# Nanobody mutations against a Roseibacillus SpoVT-AbrB domain-containing protein

Target, the SpoVT-AbrB domain-containing protein: MGVPSQSLEGVADHKLDTKYRVAVPAAWRPASGQSVQLRLLRWKHLKVPVLRAMTHEAFEALIESIATNGDVPTGIRNAQKQAVYGESTSVTLNDQGKLTVPKRTAEDFGFEAGGAVHLIGRGRAFDLVSPAHMEELREKEREILESLYDSVDFG

Starting nanobody, numbered sequentially along its chain: QVQLVESGGGSVQAGGSLRLSCAASGNTPKIYIAGWFRQGPGKEREGVASISRSLGLTYYTDSVKGRFTISQDNAKNTIYLQMNSLKPEDTAMYFCAGLALDDNGDTYSPTPIYWGRGTQVTVSS

All structures and binding effects here are computed, not measured.

## Step 1: L57->V

Problem: What's the likely effect of L57->V in the binder's CDR2?

Solution: Likely a loss in binding, so the starting design remains the incumbent. Leucine packs on target R138 and R142, while the shorter valine trades R142 for L145. Binder S50 loses its hydrogen bond to the target's L145 backbone, and binder F37 leaves target F154, which may explain the drop.

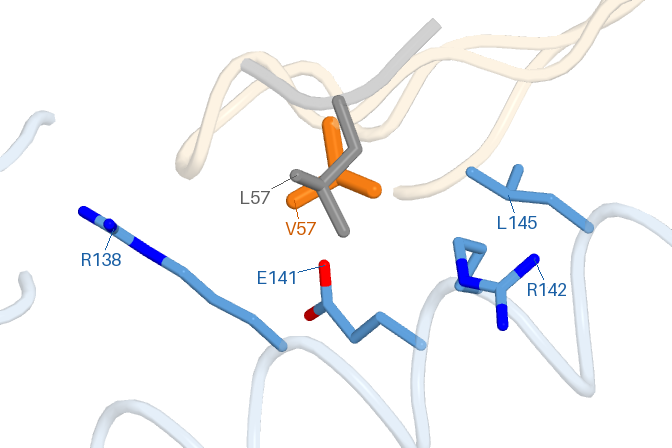
L57->V near target R138, E141, R142 and L145, with the old side chain gray, the new one orange and target residues blue. In every panel, a dashed line is a polar contact in that particular model; only those that persist from model to model count as bonds in the text.

## Step 2: G35->L

Problem: Does G35->L in CDR1 affect how the nanobody binds?

Solution: It seems to: predicted binding weakens, and the mutation is dropped. Glycine hardly reaches target L148, whereas leucine packs on L148 and Y149. Binder F37 loses L148, however, so the new side chain may be displacing a useful neighbor.

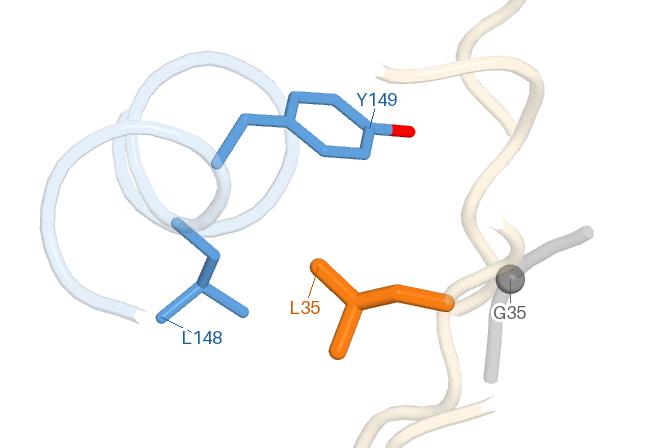
G35->L beside target L148 and Y149.

## Step 3: L99->F

Problem: How does the CDR3 variant L99->F bind compared with the incumbent?

Solution: It is predicted to bind more tightly and becomes the incumbent. Leucine only grazes target I144, but phenylalanine packs on L148 and V152, plausibly covering this hydrophobic patch better. Binder Y32 also gains hydrogen bonds to target H45 and E141, although binder K30 loses its salt bridge to target E9.

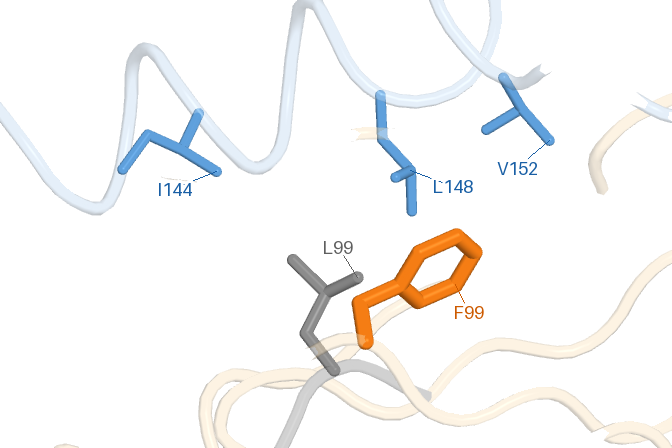
L99->F with target I144, L148 and V152.

## Step 4: S50->I and T111->K

Problem: Do S50->I in CDR2 and T111->K in CDR3 make this a better binder?

Solution: No, a far worse one in the prediction, and neither is kept. Isoleucine packs on target L145 and Y149 in place of serine's backbone hydrogen bond to Y149. Lysine lies against target D153, which threonine scarcely reaches. Binder Y32 loses both its hydrogen bonds, a possible cost that cannot be assigned to either mutation alone.

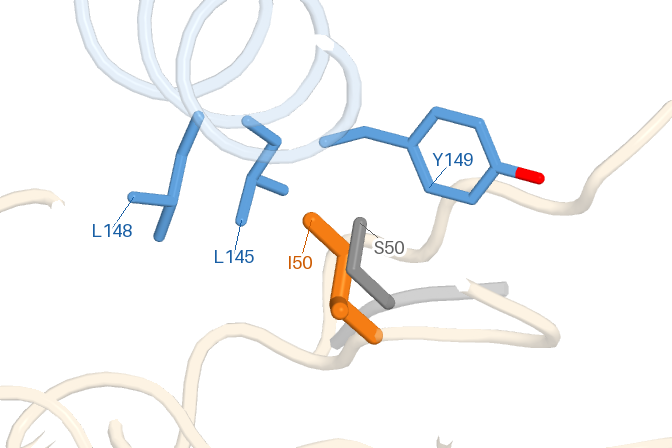
S50->I among target L145, L148 and Y149.

## Step 5: S50->A

Problem: How does S50->A stack up against the incumbent?

Solution: Far behind on predicted binding, so serine stays. Alanine packs on target Y149 but lacks the backbone hydrogen bond to it. Binder F37 and T61 lose packing on target L148 and Y149, respectively. Since alanine is smaller than serine, crowding is an unlikely cause, and the missing hydroxyl probably matters.

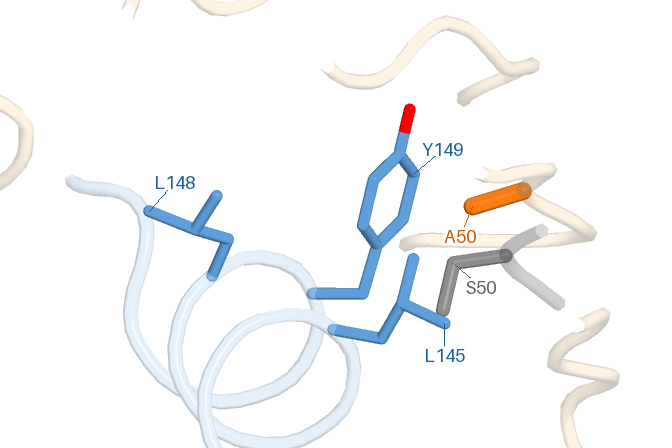
S50->A with target L145, L148 and Y149.

## Step 6: S50->T, F99->Y and G105->I

Problem: What's the likely effect of S50->T with the CDR3 mutations F99->Y and G105->I?

Solution: Likely a large loss in binding, and all are discarded. In the incumbent, S50 bonds to target Y149, F99 packs on target L148 and V152, and G105 makes a backbone-to-backbone hydrogen bond with target L46. The variant cannot be placed reliably on the target, so there are no new contacts to explain the loss.

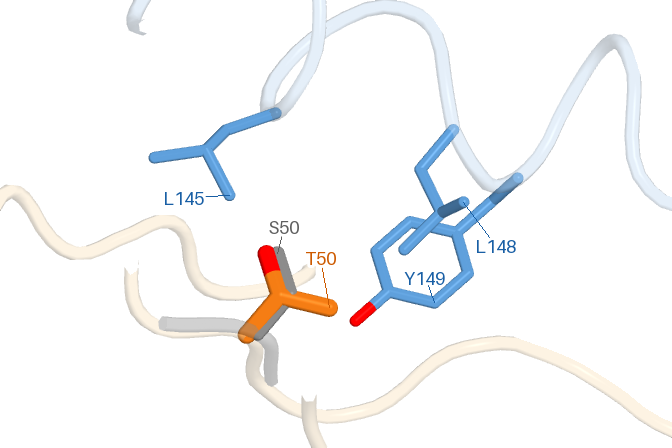
S50->T near target L145, L148 and Y149, with the variant overlaid on the earlier design's pose.

## Step 7: S50->Q

Problem: Does S50->Q affect binding?

Solution: It seems to: predicted binding weakens sharply, and the incumbent stands. Glutamine hydrogen-bonds to the target's L145 backbone and packs on L148, but the bond to Y149 is gone. Together with the alanine result, this suggests a site that needs a side chain both small and polar.

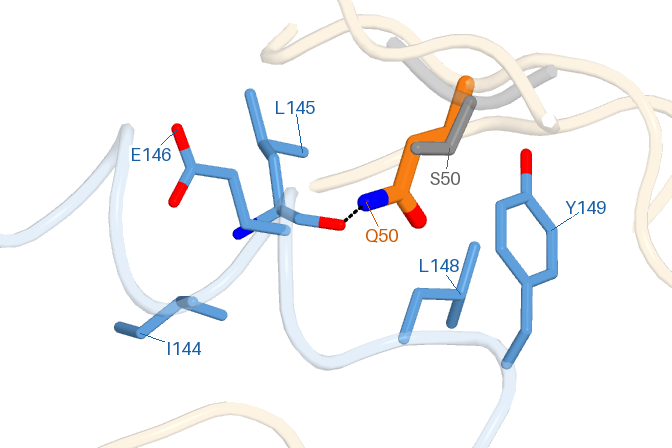
S50->Q with target I144, L145, E146, L148 and Y149.

## Step 8: I33->F, S54->Q and L57->V

Problem: How does a variant with I33->F in CDR1 and S54->Q and L57->V in CDR2 compare with the incumbent?

Solution: It is expected to bind more tightly, and all three mutations carry forward. F33 keeps isoleucine's packing on target I144 and L145 and adds E141. The longer Q54 retains serine's hydrogen bond to target R122 and swaps the one to E141 for the G121 backbone. V57 contacts target R138, E141, R142 and L145, where leucine now reaches only R138.

Broader coverage of this helix may explain the gain, but no single mutation can claim it. L57->V alone was unfavorable in step 1.

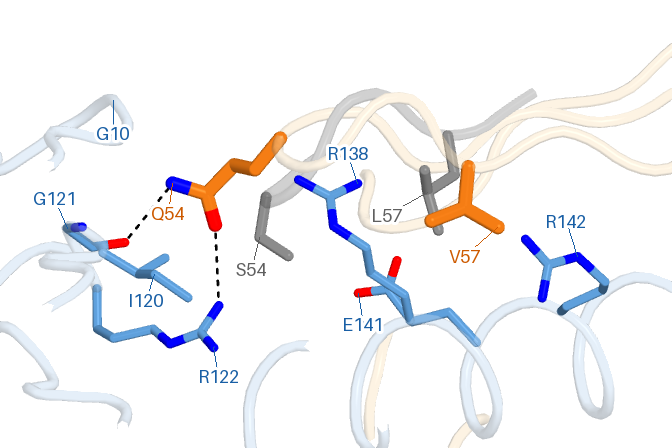
S54->Q and L57->V with target G10, I120, G121, R122, R138, E141 and R142.

## Step 9: Y32->F

Problem: Does Y32->F in CDR1 make this a better binder?

Solution: No, it is predicted to be worse, so tyrosine stays. Tyrosine hydrogen-bonds to target H45 and E141 and packs on both, as well as L46. Phenylalanine keeps only the H45 packing. The two differ by just a hydroxyl, which points to those hydrogen bonds as valuable.

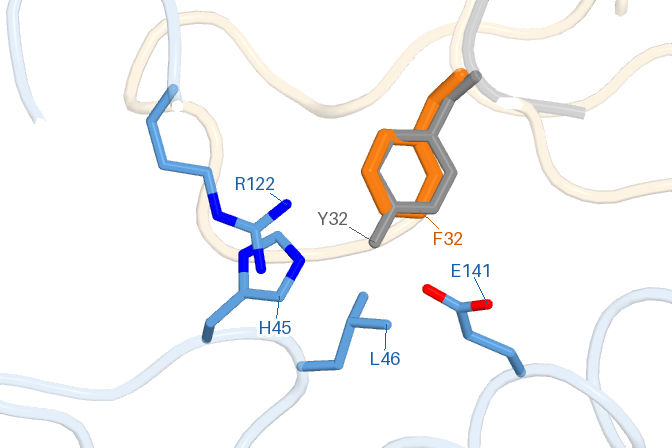
Y32->F with target H45, L46, R122 and E141.

## Step 10: F33->A and P112->K

Problem: How do F33->A and the CDR3 mutation P112->K stack up against the incumbent?

Solution: Far behind in the prediction, and both are dropped. Alanine only brushes target L145, giving up the ring's packing on E141, I144 and L145. Lysine finds no lasting partner, whereas proline rests on target V152. Binder Y32 also loses its hydrogen bonds. Reduced packing is a plausible cause, though the two effects cannot be separated.

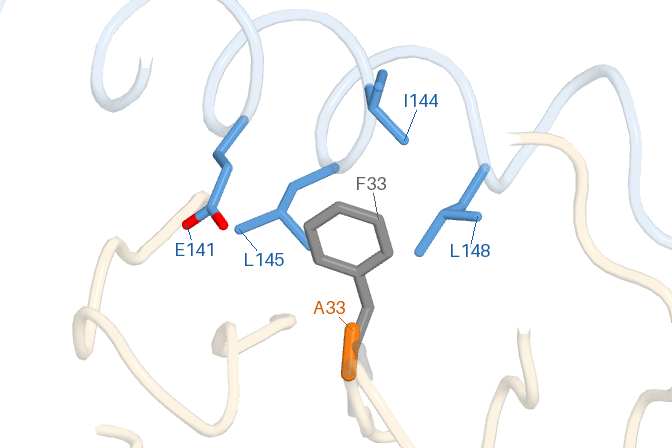
F33->A beside target E141, I144, L145 and L148.

## Step 11: Y32->L

Problem: What's the likely effect of Y32->L?

Solution: Likely a large loss in binding, so it is not kept. Leucine holds none of tyrosine's contacts with target H45, L46 and E141. The drop exceeds that with phenylalanine, suggesting that the ring contributes as well as the hydroxyl.

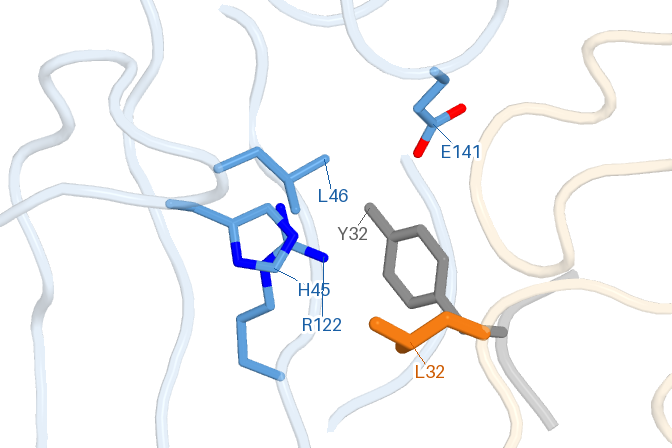
Y32->L with target H45, L46, R122 and E141.

## Step 12: S52->Y, F99->L and G105->M

Problem: Does combining S52->Y in CDR2 with F99->L and G105->M affect binding?

Solution: It seems to: predicted binding weakens greatly, and the incumbent stays. Beforehand, S52 hydrogen-bonds to target E141, F99 packs on target L148 and V152, and G105's backbone bonds to target H45. The variant's placement is too uncertain to read contacts from. Bulk at 52 or 105 might interfere, and the reversal of step 3 may also count.

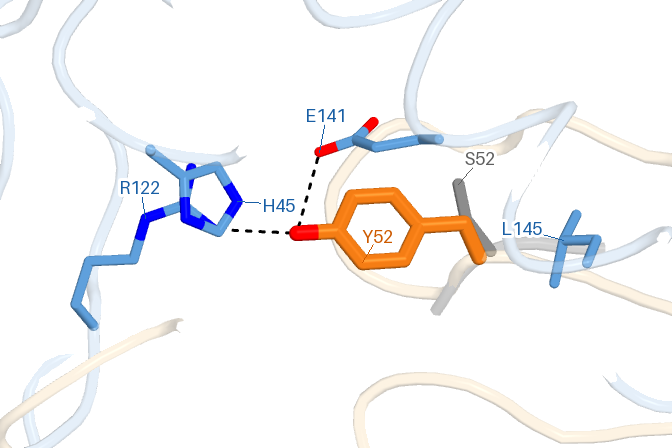
S52->Y near target H45, R122, E141 and L145.

## Step 13: A100->V

Problem: How does the CDR3 variant A100->V bind compared with the incumbent?

Solution: About equally well in the prediction, so alanine is retained. Neither side chain makes lasting contact with the target, which probably explains the tolerance. Binder Q54 loses its hydrogen bond to target R122 without evident cost.

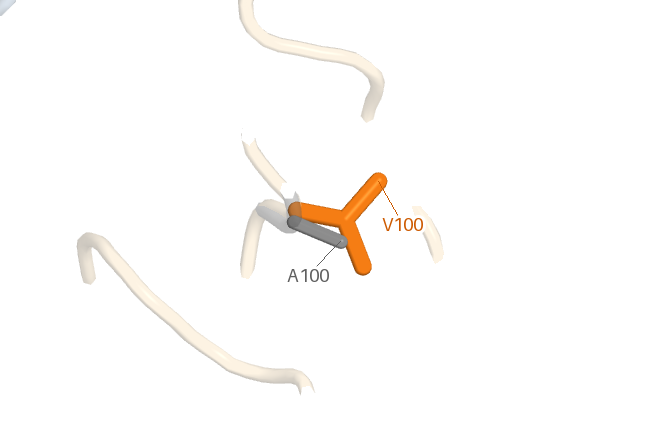
A100->V, with no target residue close enough to draw.

## Step 14: G35->L and S109->K

Problem: Do G35->L and the CDR3 mutation S109->K make this a better binder?

Solution: Yes, in the prediction, and the variant becomes the incumbent. L35 packs on target Y149, where glycine has no lasting contact. Neither serine nor lysine at 109 engages the target steadily. Backbone hydrogen bonding to Y149 shifts from binder A49 and S50 to framework R45, and S50 bonds to the target's L145 backbone again.

G35->L alone lost ground in step 2. The intervening mutations may accommodate it better, or K109 may help indirectly.

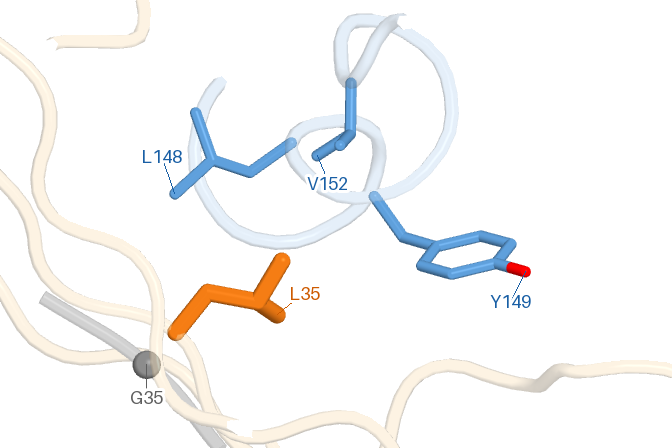
G35->L with target L148, Y149 and V152.

## Step 15: Q54->L and D103->F

Problem: How do Q54->L and the CDR3 mutation D103->F stack up against the incumbent?

Solution: Behind it on predicted binding, so neither is kept. Leucine cannot make glutamine's hydrogen bonds to target G121 and R122 and only skims that area. Phenylalanine keeps aspartate's packing on target H45 but loses its bond to the L46 backbone. Binder Y108 also leaves target K47. Either lost polar group could be responsible.

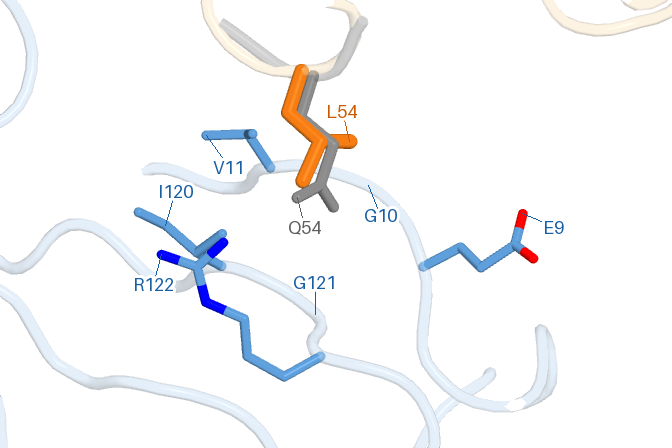
Q54->L near target E9, G10, V11, I120, G121 and R122.

## Step 16: Y32->L, Y59->F and P112->I

Problem: What's the likely effect of Y32->L with Y59->F in CDR2 and P112->I?

Solution: Likely a loss in binding, and the incumbent stays. L32 again gives up the hydrogen bonds to target H45 and E141. F59 packs on target L145 and E146 as tyrosine does, and I112 packs on target V152, whereas proline only grazes S151. Given step 11, Y32->L is the likeliest cause.

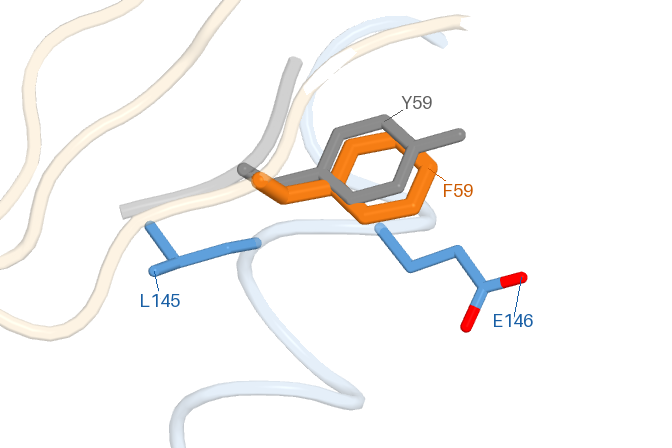
Y59->F against target L145 and E146.

## The final design

The best design comes from step 14 and carries I33->F, G35->L, S54->Q, L57->V, L99->F and S109->K. It is predicted to bind far better than the start, with a confidently modelled interface.

Final sequence: QVQLVESGGGSVQAGGSLRLSCAASGNTPKIYFALWFRQGPGKEREGVASISRQLGVTYYTDSVKGRFTISQDNAKNTIYLQMNSLKPEDTAMYFCAGFALDDNGDTYKPTPIYWGRGTQVTVSS

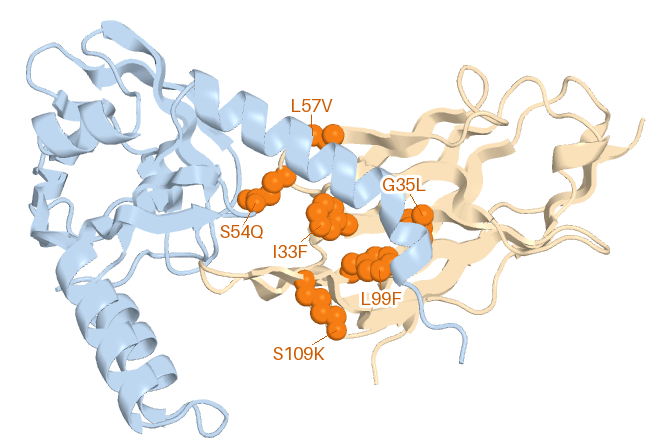
The final complex, with the target pale blue, the binder pale orange and side chains that differ from the start as orange spheres.

## What the target wants

The predictions favor hydrophobic coverage of target I144, L145, L148, Y149, V152 and F154. Binder F99 has the most direct support, with F33, L35 and framework F37 completing the patch. Binder L55, V57 and Y59 cover the target helix from M134 to E146. L35 and V57 help, if at all, only in context.

They also favor precise polar contacts: tyrosine at binder position 32 for target H45 and E141, and a small serine at 50 beside target L145 and Y149. Binder S52, Q54 and D103 add hydrogen bonds to target E141, G121 and R122, and L46, respectively, though none is tested alone.

The changes to avoid, on these predictions, are replacing S50 and removing Y32's hydroxyl or ring. Less certainly, because the evidence comes from combined mutations, they disfavor shrinking F33, enlarging S52 or G105, and making positions 54 and 103 hydrophobic.